# Side-chain replacements in a nanobody modelled against a DUF4268 domain-containing protein

The nanobody covered a largely helical surface of its target, a DUF4268 domain-containing protein, together with an adjoining loop and a small part of a strand.

Target sequence: MRVEIYIDCGDKLKNEQLFDRVFSEKNKIQTQIAQDLRWERLDNRRACRVAVYRDGDIDAETEILNEIRQWTIQWLLKFKEVFPPFIQRALL

Starting nanobody (VHH) sequence: EVQLVESGGGLVQAGGSLRLSCVASGITIYYNILAWYRQPPGNERDWVATIHLRETSSADSVKGRFTVSRDNAKNTLYLQMNSLEPEDTATYYCWDMIRRIWGQGTLVTVSS

Folding the sequences together gives this model.
């Protein structure tokens, strides 16, 4: 289970350049989001990814499924709040 | 009304340990995203560690030395700080991410 920003402008080199520019601000981003993020350049793929992960099991009890849903919503909202200024700056 | 009150700060020698507490009232802390931040003198507030449900995370600079935890029965968030360094000197704050509420802070001073 993960919440992510997926970087795909249609060109592998441009995606990696954008990823590297955003990654240079990793400490500032992680301070604003209050989370240690997984920074995944994905060198074998065209796209790059920045994500937060947790265990997820579709067969879990209702209470655990509700926790996964709450977790997903909260981190989606936080990603949408924090990432846009950094991405915009990296695009020039 | 929601309140967060930090305690446990003080003066400690380098290499020492401290445990900070953040007592919450007006909320049940299990379902909240709670974090520790710190502000070194003359610097910006930096993230230290976060607890949300069963998940925890911490900044690289404190990973392996600091552990965030909670006691649901006492409605209290903890920060166990080990192997303290002079660079850990700061005012430490408890933060409720959803309600955007800070505690008043507790000062930790690490002497060499």
């Amino acid at each position: 289970m993960r919440v992510e920003i997926y970087i795909d402008c249609g060109d592998k080199l441009k995606n990696e350049q954008l990823f590297d520019r955003v990654f240079s601000e990793k400490n500032k981003i992680q301070t604003q989001i209050a989370q240690d993020l997984r920074w995944e350049r994905l060198d074998n793929r065209r796209a790059c990814r920045v994500a937060v992960y947790r265990d997820g099991d579709i067969d879990a009890e209702t209470e655990i499924l509700n926790e996964i849903r709450q977790w997903t919503i909260q981190w989606l909202l936080k990603f949408k709040e924090v990432f846009p200024p950094f991405i915009q700056r990296a695009l020039l | 009304e929601v309140q967060l009150v930090e305690s446990g700060g003080g003066l400690v020698q380098a290499g020492g340990s401290l445990r900070l507490s953040c007592v919450a009232s007006g909320i049940t802390i299990y379902y909240n995203i709670l974090a520790w931040y710190r502000q070194p003198p003359g610097n910006e507030r930096d993230w230290v560690a976060t607890i949300h449900l069963r998940e925890t995370s911490s900044a690289d600079s404190v990973k392996g030395r600091f552990t965030v935890s909670r006691d649901n029965a006492k409605n209290t968030l903890y920060l166990q700080m080990n192997s303290l360094e002079p660079e850990d000197t700061a005012t430490y704050y408890c933060w409720d991410m959803i309600r955007r509420i800070w505690g008043q802070g507790t000062l930790v001073t690490v002497s060499s």

All structures and outcomes were computed, so statements about binding describe predicted interface quality and were never tested by experiment. Numbering is sequential along each chain and follows no antibody scheme. Target residues are labelled as such, and all others belong to the binder. Each mutant was made from the best design at that point, called the parent, and its replacements were carried forward only where stated.

## 1. I33V and H52V

With I33V in CDR1 and H52V in CDR2, predicted binding fell below that of the parent. I33 had packed against target Q74 and W75, whereas V33 reached only the glutamine. H52 had lain against target W71 and Q74 and hydrogen-bonded to target W75. V52 touched both tryptophans, but its side chain could form no hydrogen bond. A new bond from W47 to the backbone of target A34 apparently did not compensate.

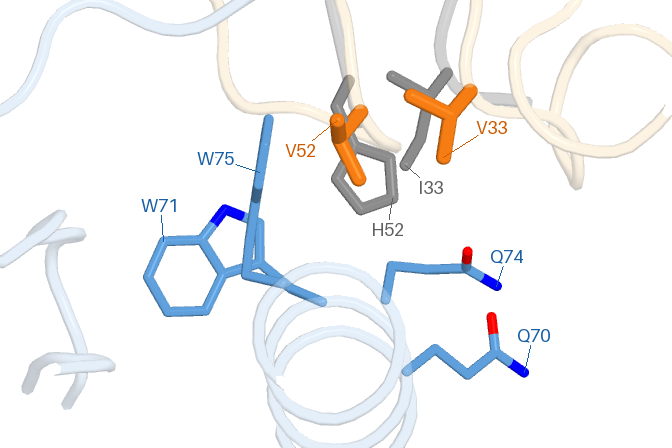
H52V and I33V, with old side chains in gray, new ones in orange, and target Q70, W71, Q74 and W75 in blue. Dashes in these pictures mark polar contacts in a single prediction; the description keeps to bonds found in a majority of the models.

## 2. I33M and T50L

The I33M/T50L mutant was predicted to bind less well. M33 kept the isoleucine's contacts with target Q74 and W75. In CDR2, T50 had hydrogen-bonded to the backbone of target A34, while L50, lacking a hydroxyl, rested against target W75 instead. Losing that bond may have outweighed gains elsewhere, including a bond from D46 to target T31, although neither replacement was tested alone.

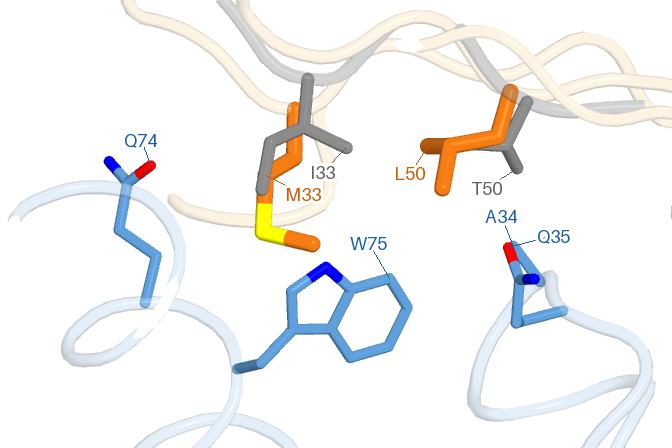
I33M and T50L beside target A34, Q35, Q74 and W75.

## 3. I33Y and S57M

Carrying I33Y and S57M, the binder had a far weaker modelled interaction than the parent. It could not be placed reliably, so no new contacts could be assigned. Tyrosine may have been too bulky for the space beside target Q74 and W75, and methionine lacked the hydroxyl with which S57, in CDR2, could hydrogen-bond to target Q35.

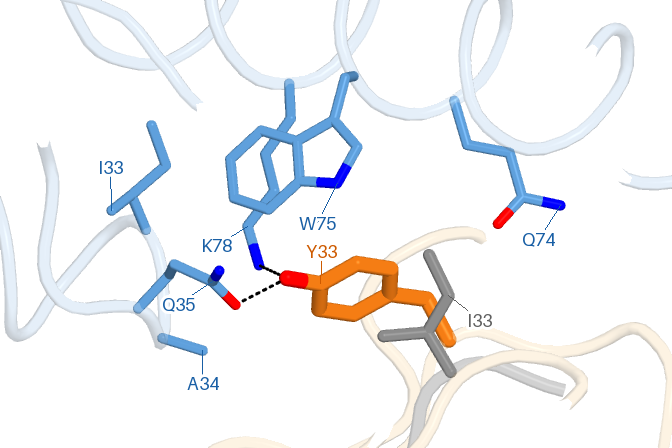
I33Y with target I33, A34, Q35, Q74, W75 and K78.

## 4. T50F and H52S

Much weaker binding was computed for T50F with H52S, and again no dependable pose emerged. Phenylalanine put a large ring where threonine had bonded to the backbone of target A34, while serine removed the ring that had met target W71 and Q74. Crowding at one site or a gap at the other could have been responsible.

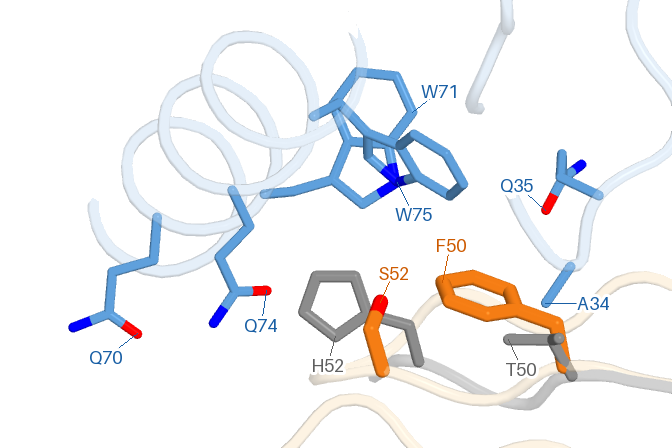
H52S and T50F with target A34, Q35, W71, Q74 and W75.

## 5. L53E and S58T

The CDR2 pair L53E and S58T was a predicted step back from the parent. L53 had packed against target E67. In a shifted pose, E53 formed a salt bridge with target R54 and bonded to the backbone of target D55, but also lay near that aspartate's like charge. T58, like the serine, only grazed target D36. Y30 lost its hold on target E67 and Y37 its bond to the backbone of target T31, suggesting that the new contacts did not repay the move.

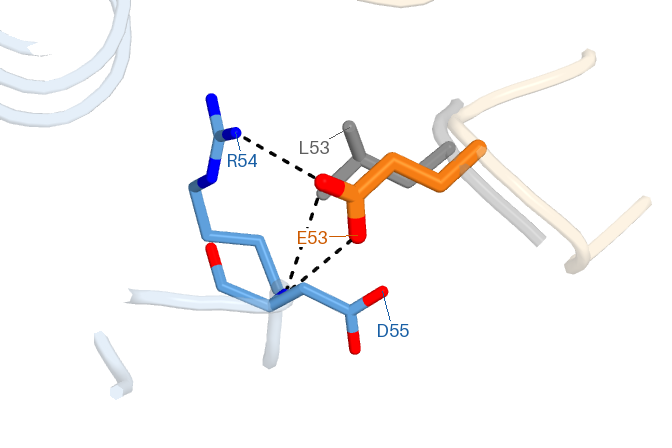
L53E near target R54 and D55, with the old binder superimposed on the new pose.

## 6. S57A and I98V

The S57A/I98V mutant showed essentially no predicted gain or loss. A57 gave up the hydrogen bond to target Q35, and in CDR3, V98 brushed target Q74 as lightly as isoleucine had. The serine's bond therefore seemed dispensable.

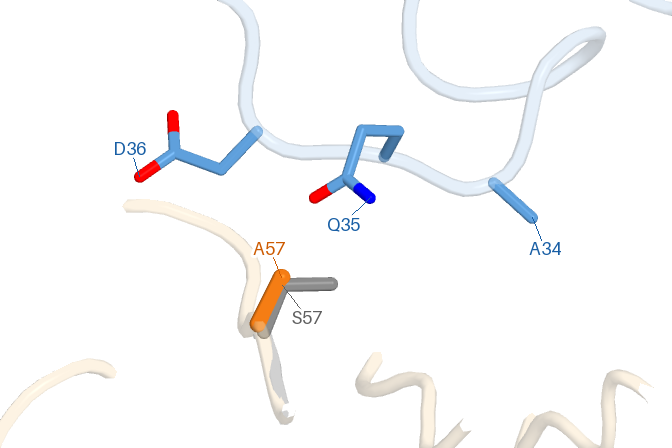
S57A beside target A34, Q35 and D36.

## 7. H52F and E55Q

Carrying H52F and E55Q in CDR2, the binder formed a stronger predicted interaction than the parent. F52 lost the hydrogen bond to target W75 but extended the packing on target W71 and Q74 to target Q70. Q55 stayed against target R54, as the glutamate had, and also reached target W71. Broader packing around this tryptophan plausibly helped, though the credit could not be divided. Both replacements were carried forward.

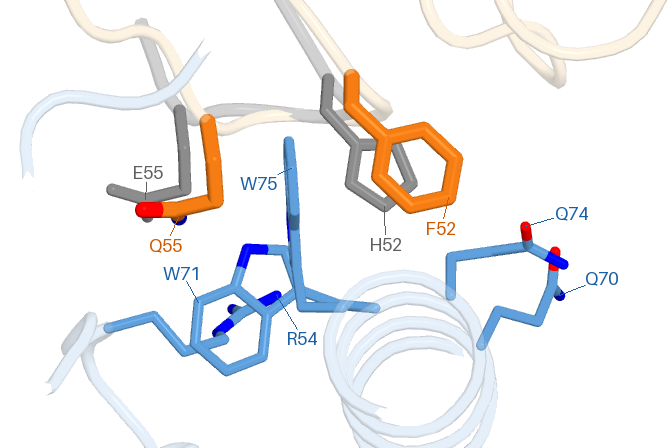
H52F and E55Q with target R54, Q70, W71, Q74 and W75.

## 8. S58Y

Computed binding for S58Y was about the same as the parent's. Tyrosine, like serine, made only marginal contact with target D36, so the added ring apparently found nothing to pack against.

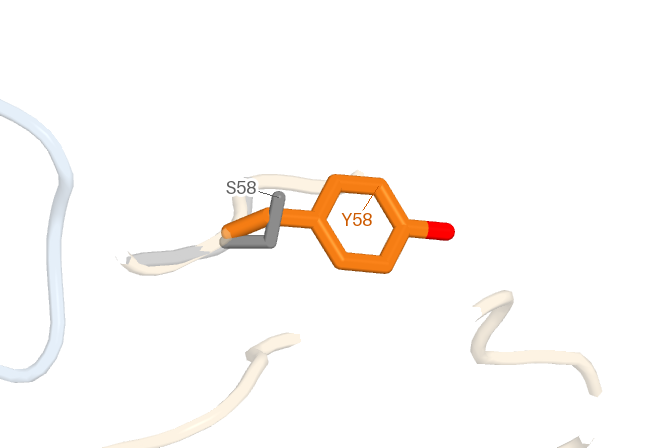
S58Y, with no target residue near enough to be drawn.

## 9. Y30S and S57D

Y30S with S57D gave a large predicted regression. In CDR1, Y30 had both packed against target E67 and hydrogen-bonded to it, whereas the short S30 made no lasting contact. D57 kept the bond to target Q35 and added one to the backbone of target D36, but brought its negative charge close to that aspartate. I33 also lost contact with target W75. The missing tyrosine and charge repulsion were both plausible causes.

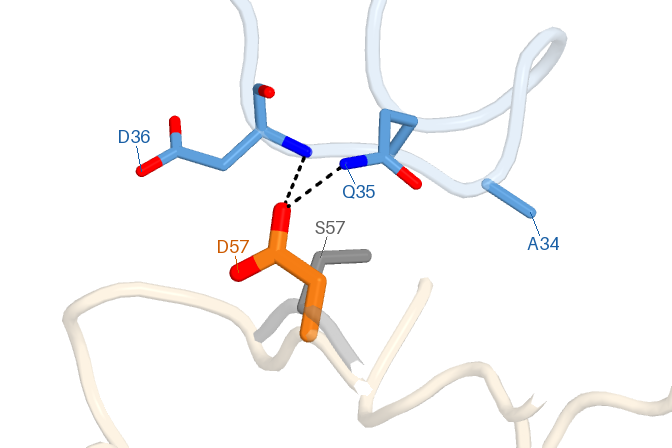
S57D beside target A34, Q35 and D36.

## 10. R54K and S57A

The R54K/S57A mutant was expected to bind worse than the parent. In CDR2, R54 had formed salt bridges with target E63 and E67, but K54 held only the latter. A57 lost the bond to target Q35, and Q55 slipped off target W71. Because S57A had been tolerated in mutant 6, the likelier cause was lysine, whose compact charged tip spans neighbouring carboxylates less readily than arginine's guanidinium.

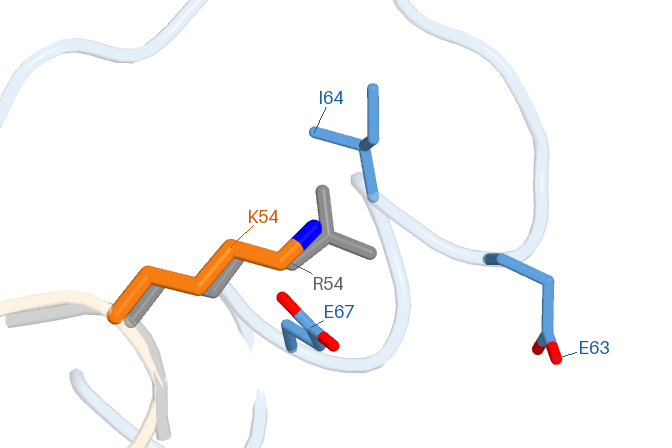
R54K with target E63, I64 and E67.

## 11. M97Q

Carrying M97Q alone, the binder made a stronger modelled interaction than the parent. This CDR3 methionine had packed against target K78. Glutamine preserved that contact and added a hydrogen bond to the backbone of target I33, although Q55 lost contact with target W71. An amide of similar reach probably suited the site because it could satisfy an available backbone group. M97Q was carried forward.

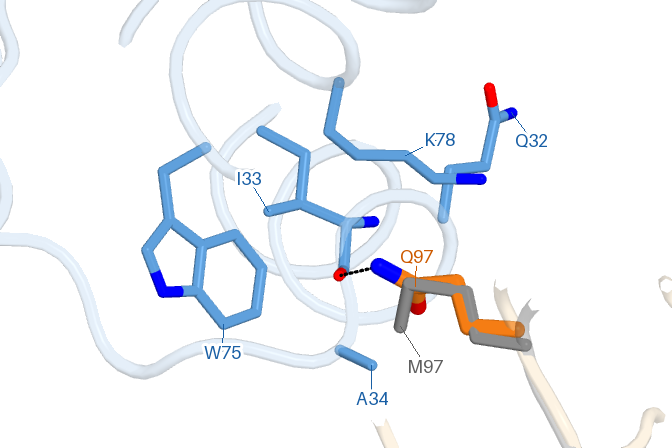
M97Q with target Q32, I33, A34, W75 and K78.

## 12. I33F and A35M

Far weaker binding was computed for the CDR1 pair I33F and A35M. F33 kept target W75 but lost target Q74, while M35 packed against target A34, which alanine had scarcely reached. Q97 gained bonds to target K78 and E81, but Y30 no longer packed against target E67, R54 lost its bridge to target E63, and Q55 left target R54. The added bulk may have kept the binder from seating closely.

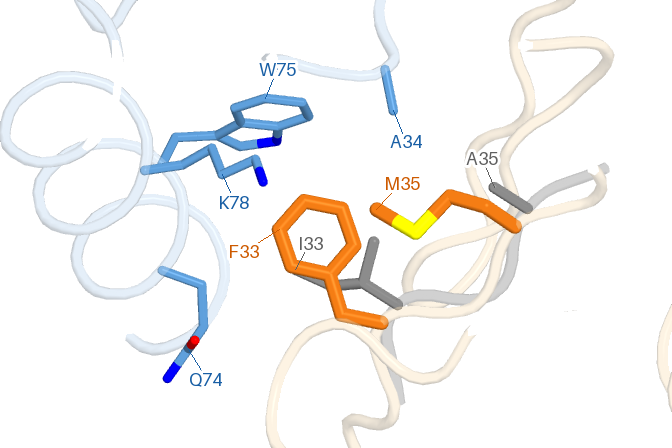
I33F and A35M with target A34, Q74, W75 and K78.

## 13. R54A and S57R

With R54A and S57R, predicted binding fell far below the parent's. R54 had bridged target E63 and E67 and packed against target I64, whereas A54 had no stable partner. The binder adopted a different pose, in which R57, in place of the serine's bond to target Q35, formed salt bridges with target D57 and D59 and lay against target I58. An arginine here evidently could not stand in for the one removed.

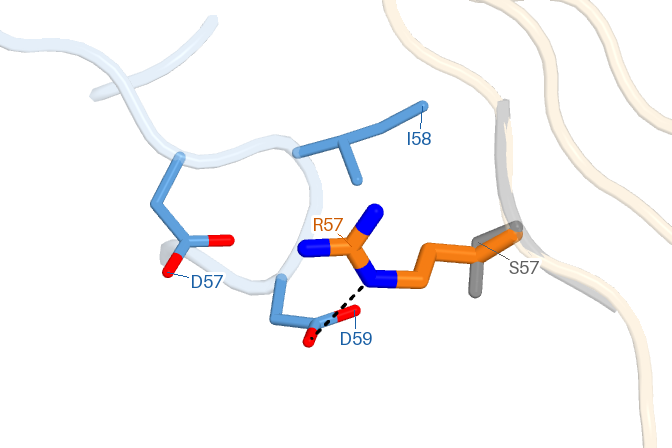
S57R near target D57, I58 and D59, with the old binder superimposed on the new pose.

## 14. S57A and S58N

The S57A/S58N mutant was predicted to bind about as well as the parent. A57 again gave up the bond to target Q35, and N58, like serine, only skimmed target D36. This agreed with mutants 6 and 8 in suggesting that neither serine contributed much.

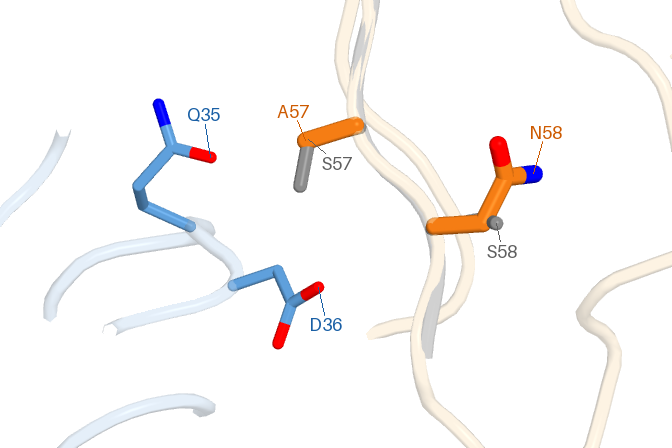
S57A and S58N beside target Q35 and D36.

## 15. A35W and T50I

Carrying A35W and T50I, the binder had a much weaker predicted interaction than the parent and could not be positioned with confidence. Both original residues had faced target A34, with A35 just touching it and T50 bonded to its backbone. Tryptophan may have overfilled this space, and isoleucine had no hydroxyl to preserve the bond.

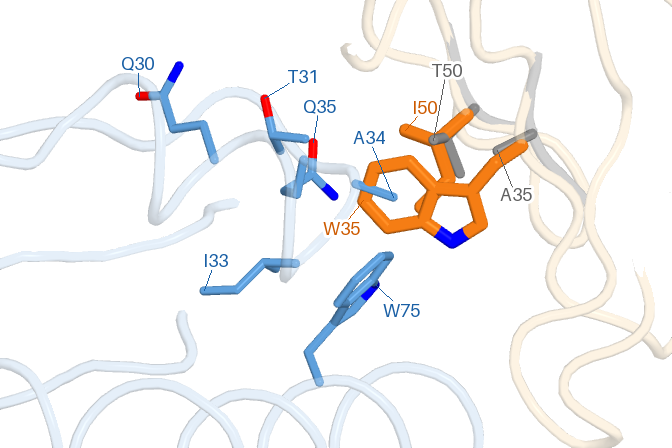
A35W and T50I superimposed on the parent's pose, with target Q30, T31, I33, A34, Q35 and W75.

## 16. Y30R and L53M

Weaker binding was computed for Y30R with L53M. R30 lost the tyrosine's packing and hydrogen bond with target E67 and, despite its complementary charge, only grazed target E63. M53 kept the leucine's contact with target E67 but exchanged target W71 for target Q70, while Q55 regained that tryptophan. As in mutant 9, removal of the tyrosine was a plausible cause that was not isolated.

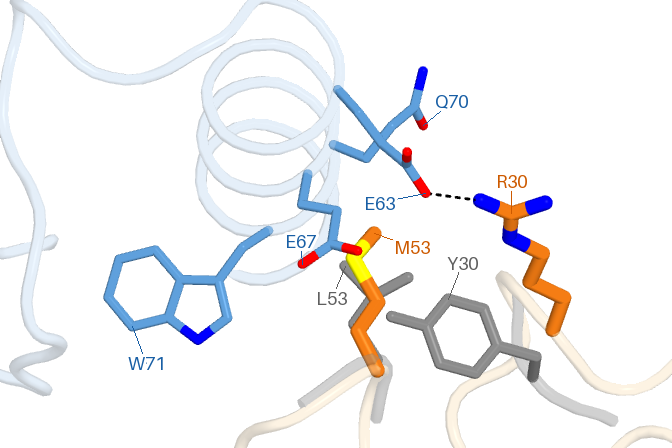
L53M and Y30R with target E63, E67, Q70 and W71.

## 17. I33V and T56K

I33V with T56K was a predicted improvement on the parent. V33 packed against target Q74 and W75 as isoleucine had, and position 56 in CDR2 made no persistent target contact before or after. Elsewhere, Q55 recovered target W71 and Q97 gained a hydrogen bond to target Q74. The replaced residues' own contacts did not explain the gain, which may have been indirect. I33V had accompanied a loss in mutant 1, with a different partner and parent. Here both replacements were kept.

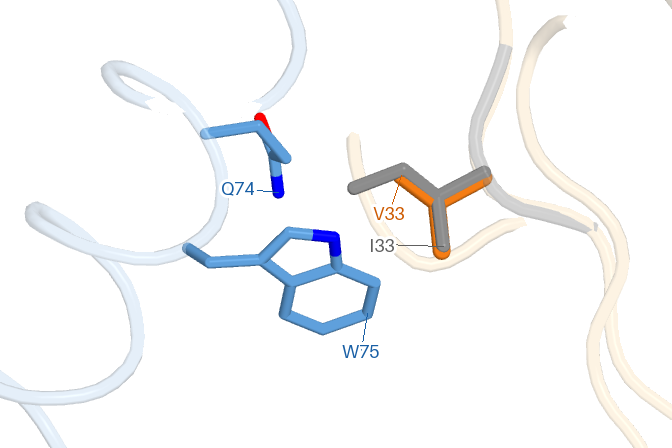
I33V beside target Q74 and W75.

## The final design and the target's preferences

The best design was mutant 17, which combined I33V, H52F, E55Q, T56K and M97Q. It was predicted to bind far better than the starting nanobody, with a confidently modelled interface.

Final sequence: EVQLVESGGGLVQAGGSLRLSCVASGITIYYNVLAWYRQPPGNERDWVATIFLRQKSSADSVKGRFTVSRDNAKNTLYLQMNSLEPEDTATYYCWDQIRRIWGQGTLVTVSS

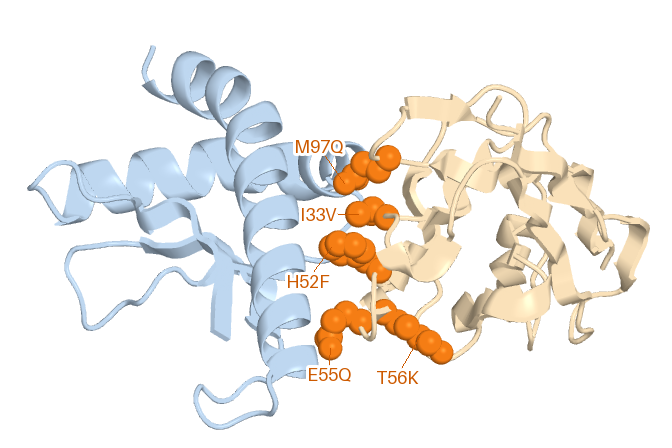
The whole final complex, with the target in pale blue, the binder in pale orange, and side chains that differ from the start as orange spheres.

Along the target helix bearing E63 to E81, the predictions favored tyrosine at binder position 30 against target E67, arginine at 54 spanning target E63 and E67, and phenylalanine at 52 over target Q70, W71, Q74 and W75. L53 and Q55 added packing on target W71, and a compact aliphatic residue suited position 33. Near the target loop, the predictions favored side chains able to hydrogen-bond to backbone, namely T50 with target A34 and Q97 with target I33. Framework Y37 and W47 covered the same region, and D60, K63 and R100 formed salt bridges with target K26, D36 and E81, respectively, though none of these binder residues was varied.

Position 58 tolerated substitution, and position 57 accepted alanine. The predictions argued against added bulk at 33, 35 or 50, a small residue at 52, removal of Y30 or R54, and acidic residues beside target D36 or D55, although these cautions all rested on paired replacements. Overall, they favored contacts added within the existing pose over new salt bridges that came with a displaced binder.